A minibinder against a secreted Streptomyces protein

The surface that this binder covers, on a secreted protein from Streptomyces, is made mostly of loops. They present aliphatic side chains interspersed with glycines, while the adjoining strands contribute acidic and basic residues. The binder is a 78-residue miniprotein that faces this surface with several β-strands and the loops beside them.

Target sequence: MRTARRTAFGLAAGATLCASALALAPAAHAGTDNYIKVTNKAGIVATTCYQWQGVPSDKDYCHEGYAVDQSRTAYFPAGATSAVVNVKLSKWDKDRDSAAVTDTSKNHCFEIRGLLGSEKLVETGC

Starting binder sequence: RERLKALEFRRDGELDYVLALLFDGDRVLYSAQVLADEPDNIQFFVVDGGRARQFNPDNAEHRRVKRELAALIRERLR

Co-folded model of the target and the binder:
Amino acid sequence: MRTARRTAFGLAAGATLCASALALAPAAHAGTDNYIKVTNKAGIVATTCYQWQGVPSDKDYCHEGYAVDQSRTAYFPAGATSAVVNVKLSKWDKDRDSAAVTDTSKNHCFEIRGLLGSEKLVETGC
Amino acid sequence: RERLKALEFRRDGELDYVLALLFDGDRVLYSAQVLADEPDNIQFFVVDGGRARQFNPDNAEHRRVKRELAALIRERLR
Repeated sequence: MRTARRTAFGLAAGATLCASALALAPAAHAGTDNYIKVTNKAGIVATTCYQWQGVPSDKDYCHEGYAVDQSRTAYFPAGATSAVVNVKLSKWDKDRDSAAVTDTSKNHCFEIRGLLGSEKLVETGC
Repeated sequence: RERLKALEFRRDGELDYVLALLFDGDRVLYSAQVLADEPDNIQFFVVDGGRARQFNPDNAEHRRVKRELAALIRERLR
């Protein structure tokens, strides 16, 4: 239900706004339904680690050891406001590349590309 | 035309891993790698435009390249 049918952008005083914005704001729960999916297309066995902002750091975790052509999906924790995704060879390795995700209300997909030592995290479409 | 190259990567003076590459011109076509802690686990990739995929065991060129890259890696592990 759109009480403030000012559903265009510029939503302060009476601007019209996107009609579906509030309905999608199950945003208080920007968590379990939206995700970061990473597919390994690099010549490595990959680890990806997720640092979540807006929630305690004990929610941070890694998907360890996945081969070329394998994928891993990380769902945003409830309350997360953004994330950093890091590519590594293991969770104790240095970050080989990183990407920031600042919109937790939608799905994000990445590929890991490159060779051992020149890995790059590239955002793609889902 | 094809050129083989091996790179040794070290951490604190100790061998960490070896990367072996086969080039055609400036393009890497194939790679192999091994971690020093897992010397019997050499992994091989076809490389195209920065994307990797697994070798096809039914491909004769892949079988030849696997032998060549593995030999180069084993030489560097000695």

All structures and effects on binding described here are computed, and none is measured. Each design is made from the best one so far, called the reference, and is compared with it. The starting binder is the first reference.

1. L7A is predicted to be helpful. Position 7 lies in the binder's first strand, and neither leucine nor alanine makes a lasting contact with the target there. The contacts therefore do not explain the gain, which may arise within the binder's own fold. Ala7 is carried forward in the new reference.

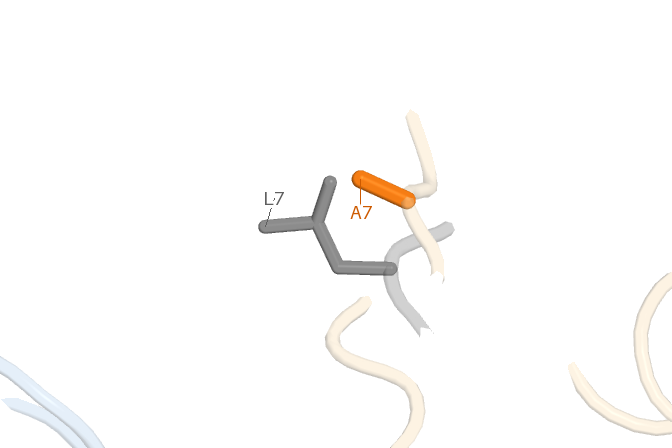
The L7A site, with no target residue near enough to draw; close-ups show the old side chain in gray, the new one in orange and target residues in blue. Here and below, any dashes link polar atoms that lie close in one sampled model; only those that persist from model to model count as bonds in the text.

2. Y17M+R53E scores far below the reference. Binder Tyr17, in the second strand, rests against target Leu116, while binder Arg53, in the fifth, only grazes target Val68 and Asp69. With both replaced, the binder cannot be placed reliably on the target. Losing the aromatic ring may matter, as may bringing a carboxylate near Asp69, but this design cannot separate the two.

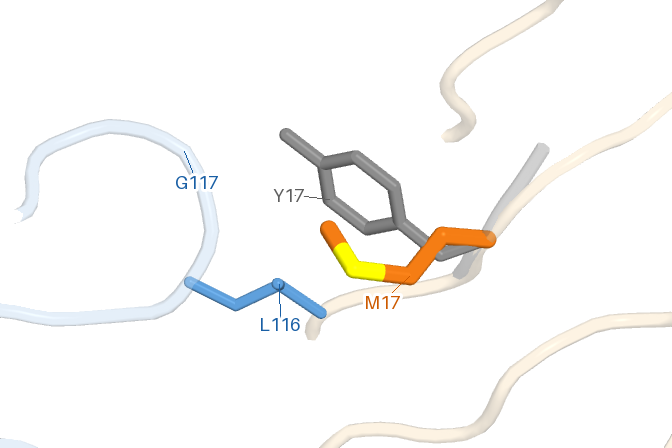
Y17M, shown with target Leu116 and Gly117.

3. With A52I, predicted binding is greatly reduced. Ala52, in the binder's fifth strand, forms a main-chain hydrogen bond with target Lys41 and sits against target Ala42. The isoleucine design has no well-defined binding mode. Where two backbones come this close, room for a side chain is probably limited, and isoleucine may exceed it.

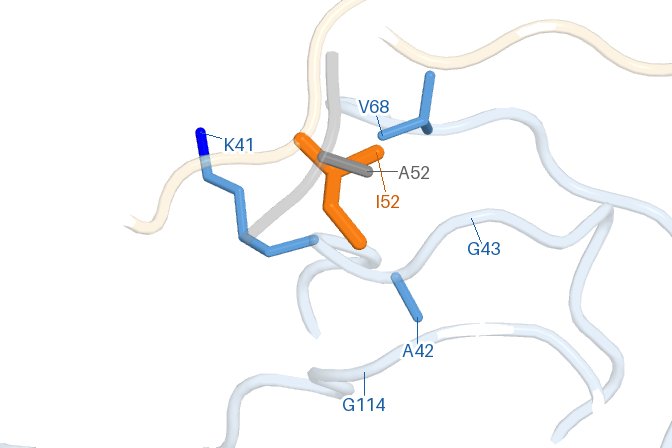
A52I among target Lys41, Ala42, Gly43, Val68 and Gly114.

4. The E2Q+G50D design is expected to be a stronger binder. Position 2, in the binder's first strand, has no persistent target contact before or after. Binder Gly50, in a loop, makes a main-chain hydrogen bond with target Gly114. Aspartate keeps that bond and also lies against target Arg113, forming a salt bridge with it. This charge pair is the likelier source of the gain, although the mutations arrive together. Both pass into the new reference.

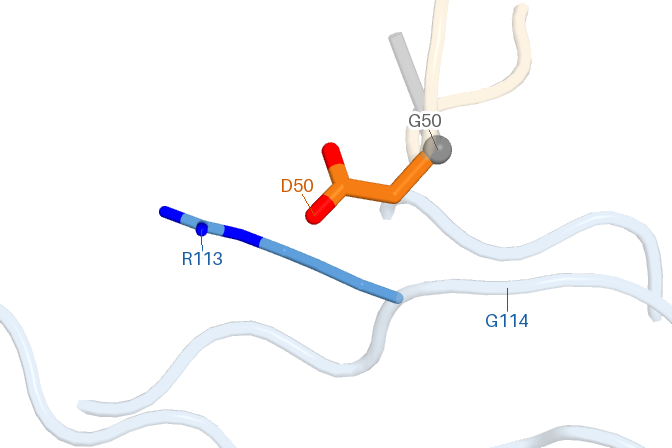
G50D beside target Arg113 and Gly114.

5. Q43Y is predicted to be very harmful. Gln43, in the binder's fourth strand, brushes target Val45, whereas tyrosine packs against both Val45 and Ala67. Elsewhere, binder Tyr17 and Gln33 lose target Leu116, and Gln33 loses its hydrogen bond to the backbone of target Gly43. Binder Phe9 takes over at Leu116, and binder Arg11 reaches target Trp92. The larger ring seems to gain local contact at the expense of a better arrangement across the sheet.

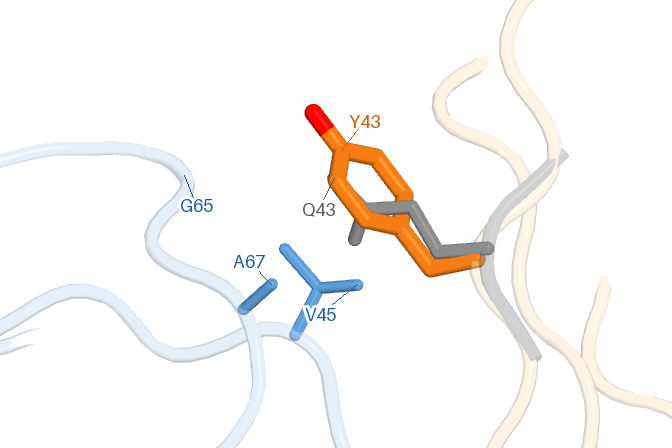
Q43Y with target Val45, Gly65 and Ala67.

6. A52V leaves predicted binding essentially unchanged. Valine preserves the main-chain bond to target Lys41 and the contact with Ala42, and it also reaches target Gly43 and Val68. Binder Arg51 gains packing against target Arg113, but binder Leu35 loses target Leu89 and binder Phe45 loses target Ile44. Gains and losses appear to cancel, and the site seems to admit valine although isoleucine is only one carbon larger. The reference keeps Ala52.

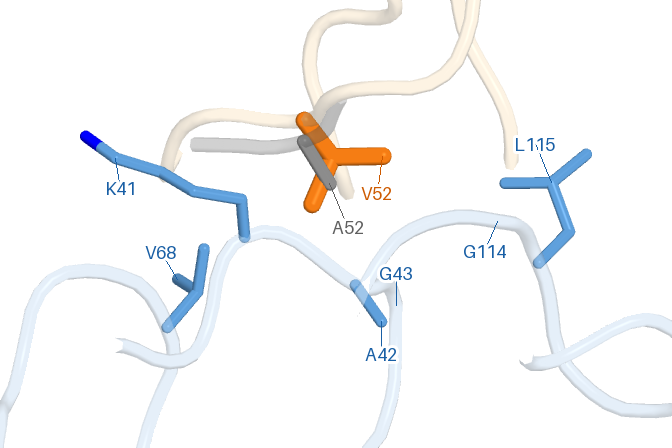
A52V with target Lys41, Ala42, Gly43 and Val68.

7. The reversion D50G scores below the reference. Glycine retains the main-chain bond to target Gly114 but gives up the packing and the salt bridge with target Arg113. Because binder Gln2 is still present, this comparison isolates position 50 and shows that the aspartate contributes in its own right. Asp50 stays.

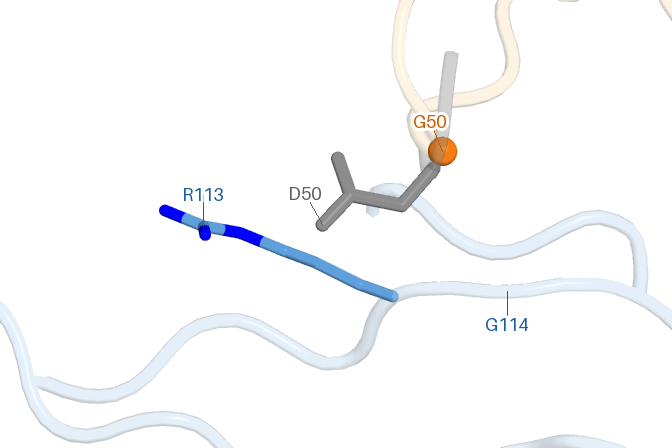
D50G next to target Arg113 and Gly114.

8. R11V is expected to give a weaker binder. Arg11, in the binder's first strand, lies near the like charge of target Lys94, and valine trades that pairing for contact with target Trp92. The binder also shifts. Its Phe9 meets target Leu116, and its Asp16 and Tyr17 form hydrogen bonds to target Ser90 and the Val45 backbone, respectively. Meanwhile binder Tyr17 and Gln33 leave Leu116, and binder Leu35 leaves target Leu89. The displaced packing may be worth more than relief from repulsion between two flexible side chains.

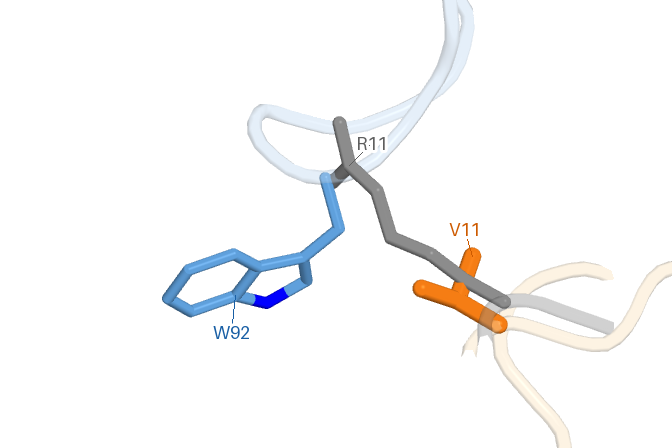
R11V alongside target Trp92.

9. Predicted binding is sharply reduced by L19E. Leu19, in the binder's second strand, has only a marginal contact with target Leu116, and the same is true of glutamate, so the contacts do not account for the loss. A charge may be costly beside this nonpolar patch, or the leucine may support the binder's sheet.

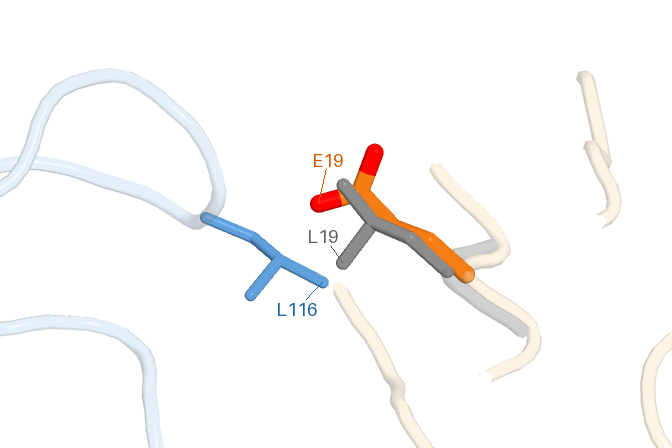
L19E near target Leu116.

10. F45Q is predicted to be harmful. From the binder's fourth strand, Phe45 spans target Gly43, Ile44 and Val68, of which glutamine keeps only Val68. Binder Tyr17, Gln33 and Leu35 lose their packing against target Leu116 or Leu89, while binder Phe9 picks up both leucines and binder Arg11 meets target Trp92. A glycine leaves its backbone open to a flat ring, and a flexible amide is probably a poorer cover for it.

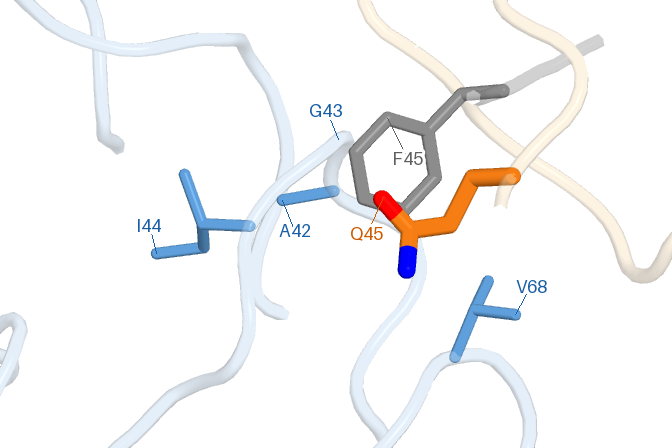
F45Q facing target Ala42, Gly43, Ile44 and Val68.

11. The A52R design is expected to be a much weaker binder. Alanine's close fit against target Lys41 and Ala42 gives way to a complex with no dependable geometry. Arginine is long and needs its charge solvated or paired, so the result agrees with a cramped site that accepts alanine and valine but little more.

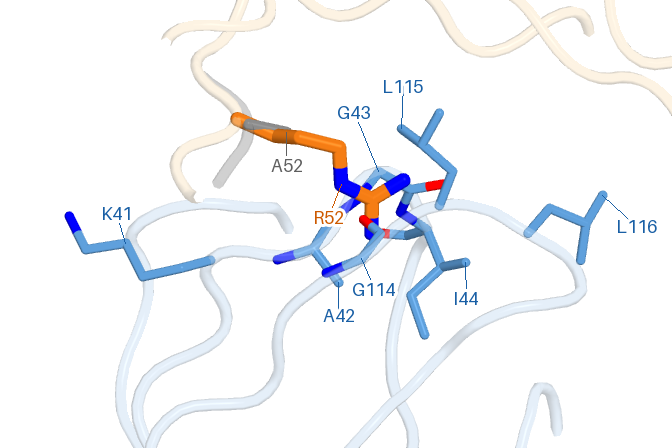
A52R with target Lys41 through Ile44 and Gly114 through Leu116.

12. F45S+Q54S scores far below the reference. Binder Ser45 keeps target Val68 but loses Gly43 and Ile44. In the loop after the binder's fifth strand, Gln54 lies against Val68, whereas Ser54 forms hydrogen bonds to target Asp69 through its backbone and side chain. The binder moves, bringing its Arg11, Asp16 and Tyr17 to target Trp92, Ser90 and Leu89. Its Gln33 loses target Gly43 and Leu116, and its Leu35 loses Leu89. The new polar contacts evidently do not compensate, though this design alone cannot assign the loss to either mutation.

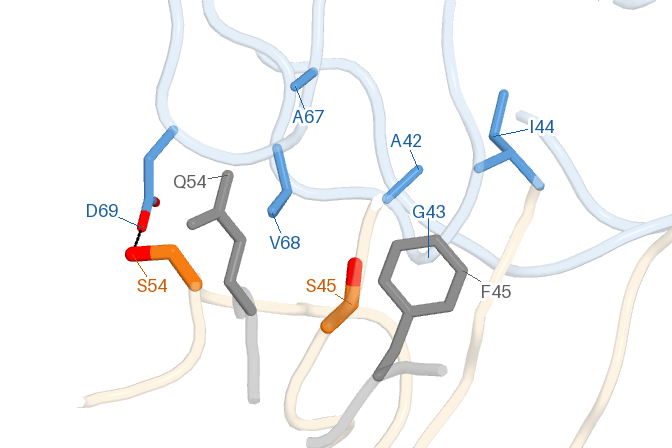
F45S+Q54S with target Ala42 through Ile44 and Ala67 through Asp69.

13. V47D is predicted to be severely harmful. Val47, in the binder's fourth strand, makes a hydrophobic contact with target Leu115, and with aspartate no convincing bound arrangement emerges. A carboxylate here would presumably have to shed water against a leucine that offers no polar partner. Aspartate also suits a β-strand less well than valine does.

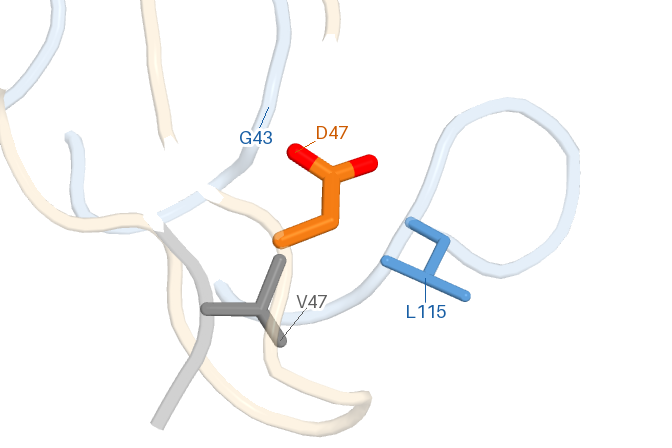
V47D beside target Gly43 and Leu115.

14. With F45S alone, predicted binding is greatly reduced. Serine again holds only target Val68 out of the ring's former partners. The binder shifts much as in design 12, toward target Leu89, Ser90 and Trp92, while its Tyr17 and Gln33 release target Leu116 and Gln33 loses its bond to target Gly43. This mutation is thus sufficient for a large loss without Q54S, which suggests that the ring helps set the position of the whole sheet.

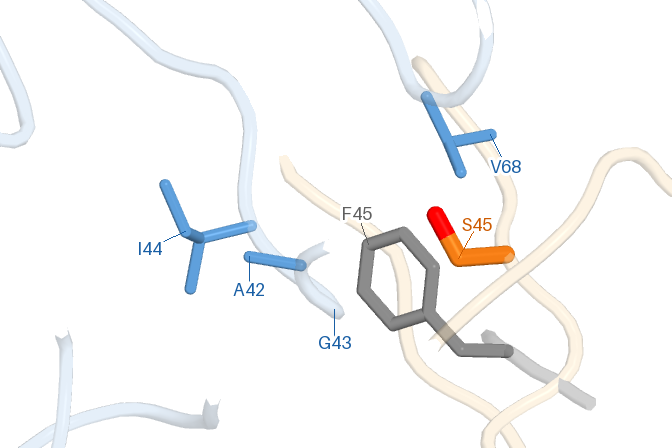
F45S opposite target Ala42, Gly43, Ile44 and Val68.

15. Q33W+A52L is expected to make a far weaker binder. Gln33, in the binder's third strand, donates a hydrogen bond to the backbone of target Gly43 and touches target Leu116. Tryptophan lies against target Ile44 and Val45 instead. Binder Leu52 contacts target Ala42 and Gly43 but lacks alanine's main-chain bond to Lys41, and binder Leu35 parts from target Leu89. Each bulkier residue exchanges a hydrogen bond for packing, and either or both could be responsible.

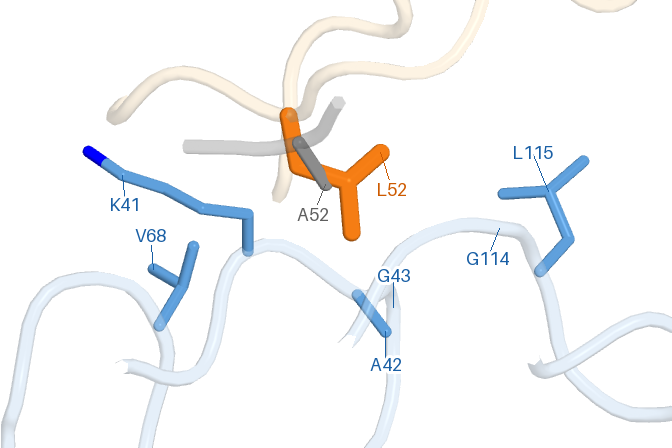
A52L among target Lys41, Ala42, Gly43, Val68, Gly114 and Leu115.

16. The R51N design scores far below the reference. Arg51, in the binder's fifth strand, runs along target Lys41 and forms a salt bridge with target Glu111, despite the nearby positive charge of target Arg113. With asparagine, the binder's placement becomes uncertain. A short neutral side chain cannot replace the salt bridge, and the arginine's favorable contacts appear to outweigh any repulsion.

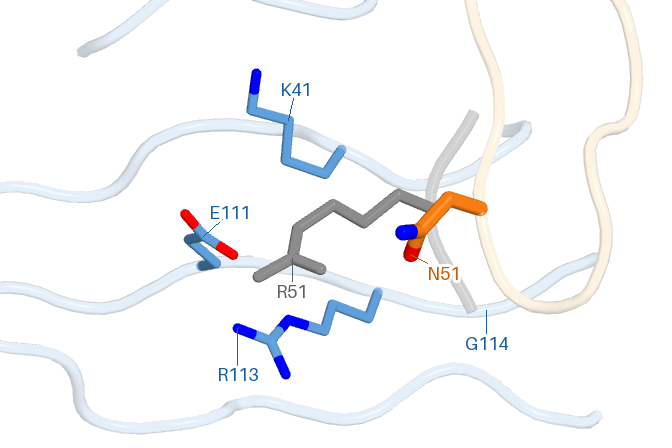
R51N with target Lys41, Glu111, Arg113 and Gly114.

17. F45L is predicted to be very harmful. Leucine retains target Gly43 and Val68 but misses Ile44, and binder Leu35 loses target Leu89. The penalty is large for so modest a change in contacts, and polar glutamine costs less at this position, so hydrophobicity alone cannot explain the series. All three replacements lack the broad, flat ring, whose shape is probably what suits the site.

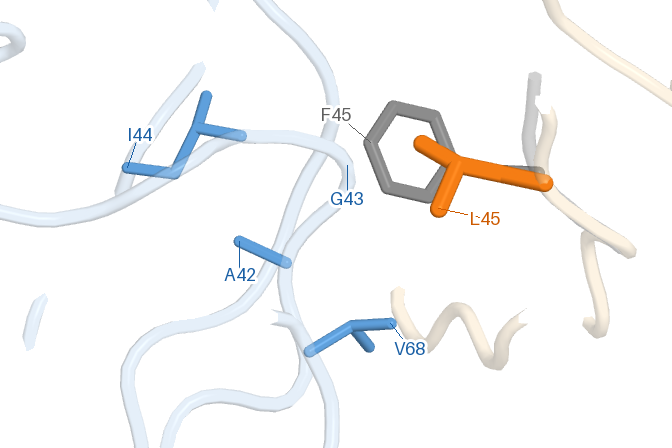
F45L with target Ala42, Gly43, Ile44 and Val68.

18. For F45L+D50Y, predicted binding is greatly reduced. The design removes both the ring that covers target Gly43, Ile44 and Val68 and the carboxylate that pairs with target Arg113, and it yields no trustworthy model of the complex. Since F45L is already very damaging alone, the separate effect of binder Tyr50 is unknown.

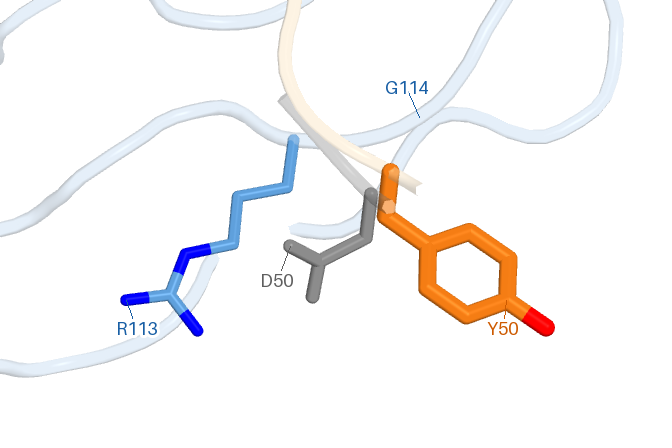
D50Y near target Arg113 and Gly114.

19. The Q33N design is expected to be a much stronger binder. Like glutamine, asparagine forms a hydrogen bond to the backbone of target Gly43 and lies against target Leu116, so the contacts alone do not explain the gain. With one methylene fewer, it may fit the gap better or give up less freedom on binding. This design becomes the reference.

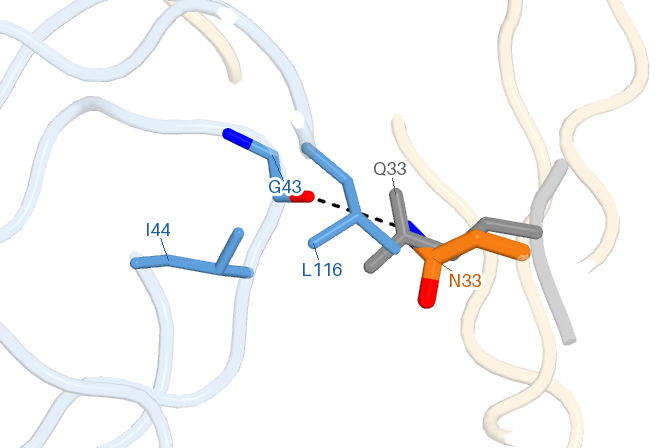
Q33N with target Gly43, Ile44 and Leu116.

The best design overall is design 19, which carries E2Q+L7A+Q33N+G50D. It scores far above the starting binder, and its interface is predicted with confidence.

Final binder sequence: RQRLKAAEFRRDGELDYVLALLFDGDRVLYSANVLADEPDNIQFFVVDGDRARQFNPDNAEHRRVKRELAALIRERLR

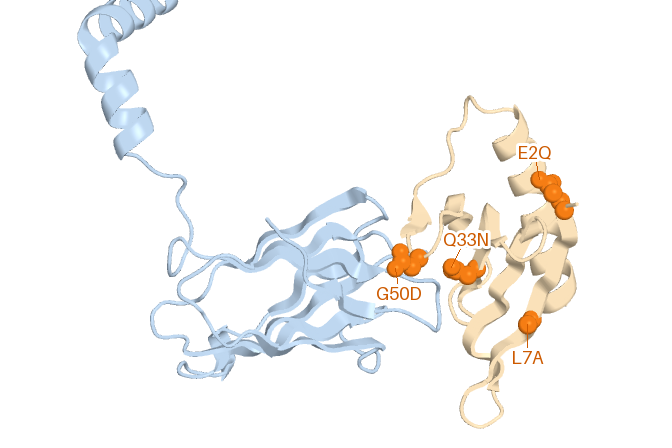
The whole final complex, with the target in pale blue, the binder in pale orange and the side chains that differ from the start as orange spheres.

The predictions favor a binder that lies close against the target's loops and bonds to their backbone. At binder position 33 they favor the short amide of asparagine, which reaches target Gly43 and Leu116. At position 52 they favor a small residue, alanine or valine, compatible with the main-chain bond to target Lys41. The nonpolar part of the interface is carried by binder Phe45 over target Gly43, Ile44 and Val68, and by binder Val47 against target Leu115. No replacement tried matches the aromatic ring at 45. Binder Tyr17 against target Leu116 and binder Gln54 against target Val68 complete the packing, although neither is tested alone. At the charged edge, the preferred pairs are binder Asp50 with target Arg113 and binder Arg51 with target Glu111.

The predictions disfavor side chains larger than valine at binder position 52, tyrosine in place of Gln43, acidic residues at 19 and 47, and removal of either salt bridge. They also favor keeping binder Arg11 over valine. New contacts are not sufficient in themselves: every design that gains packing against target Trp92 also loses the contact between binder position 33 and target Leu116, and each is expected to be a weaker binder.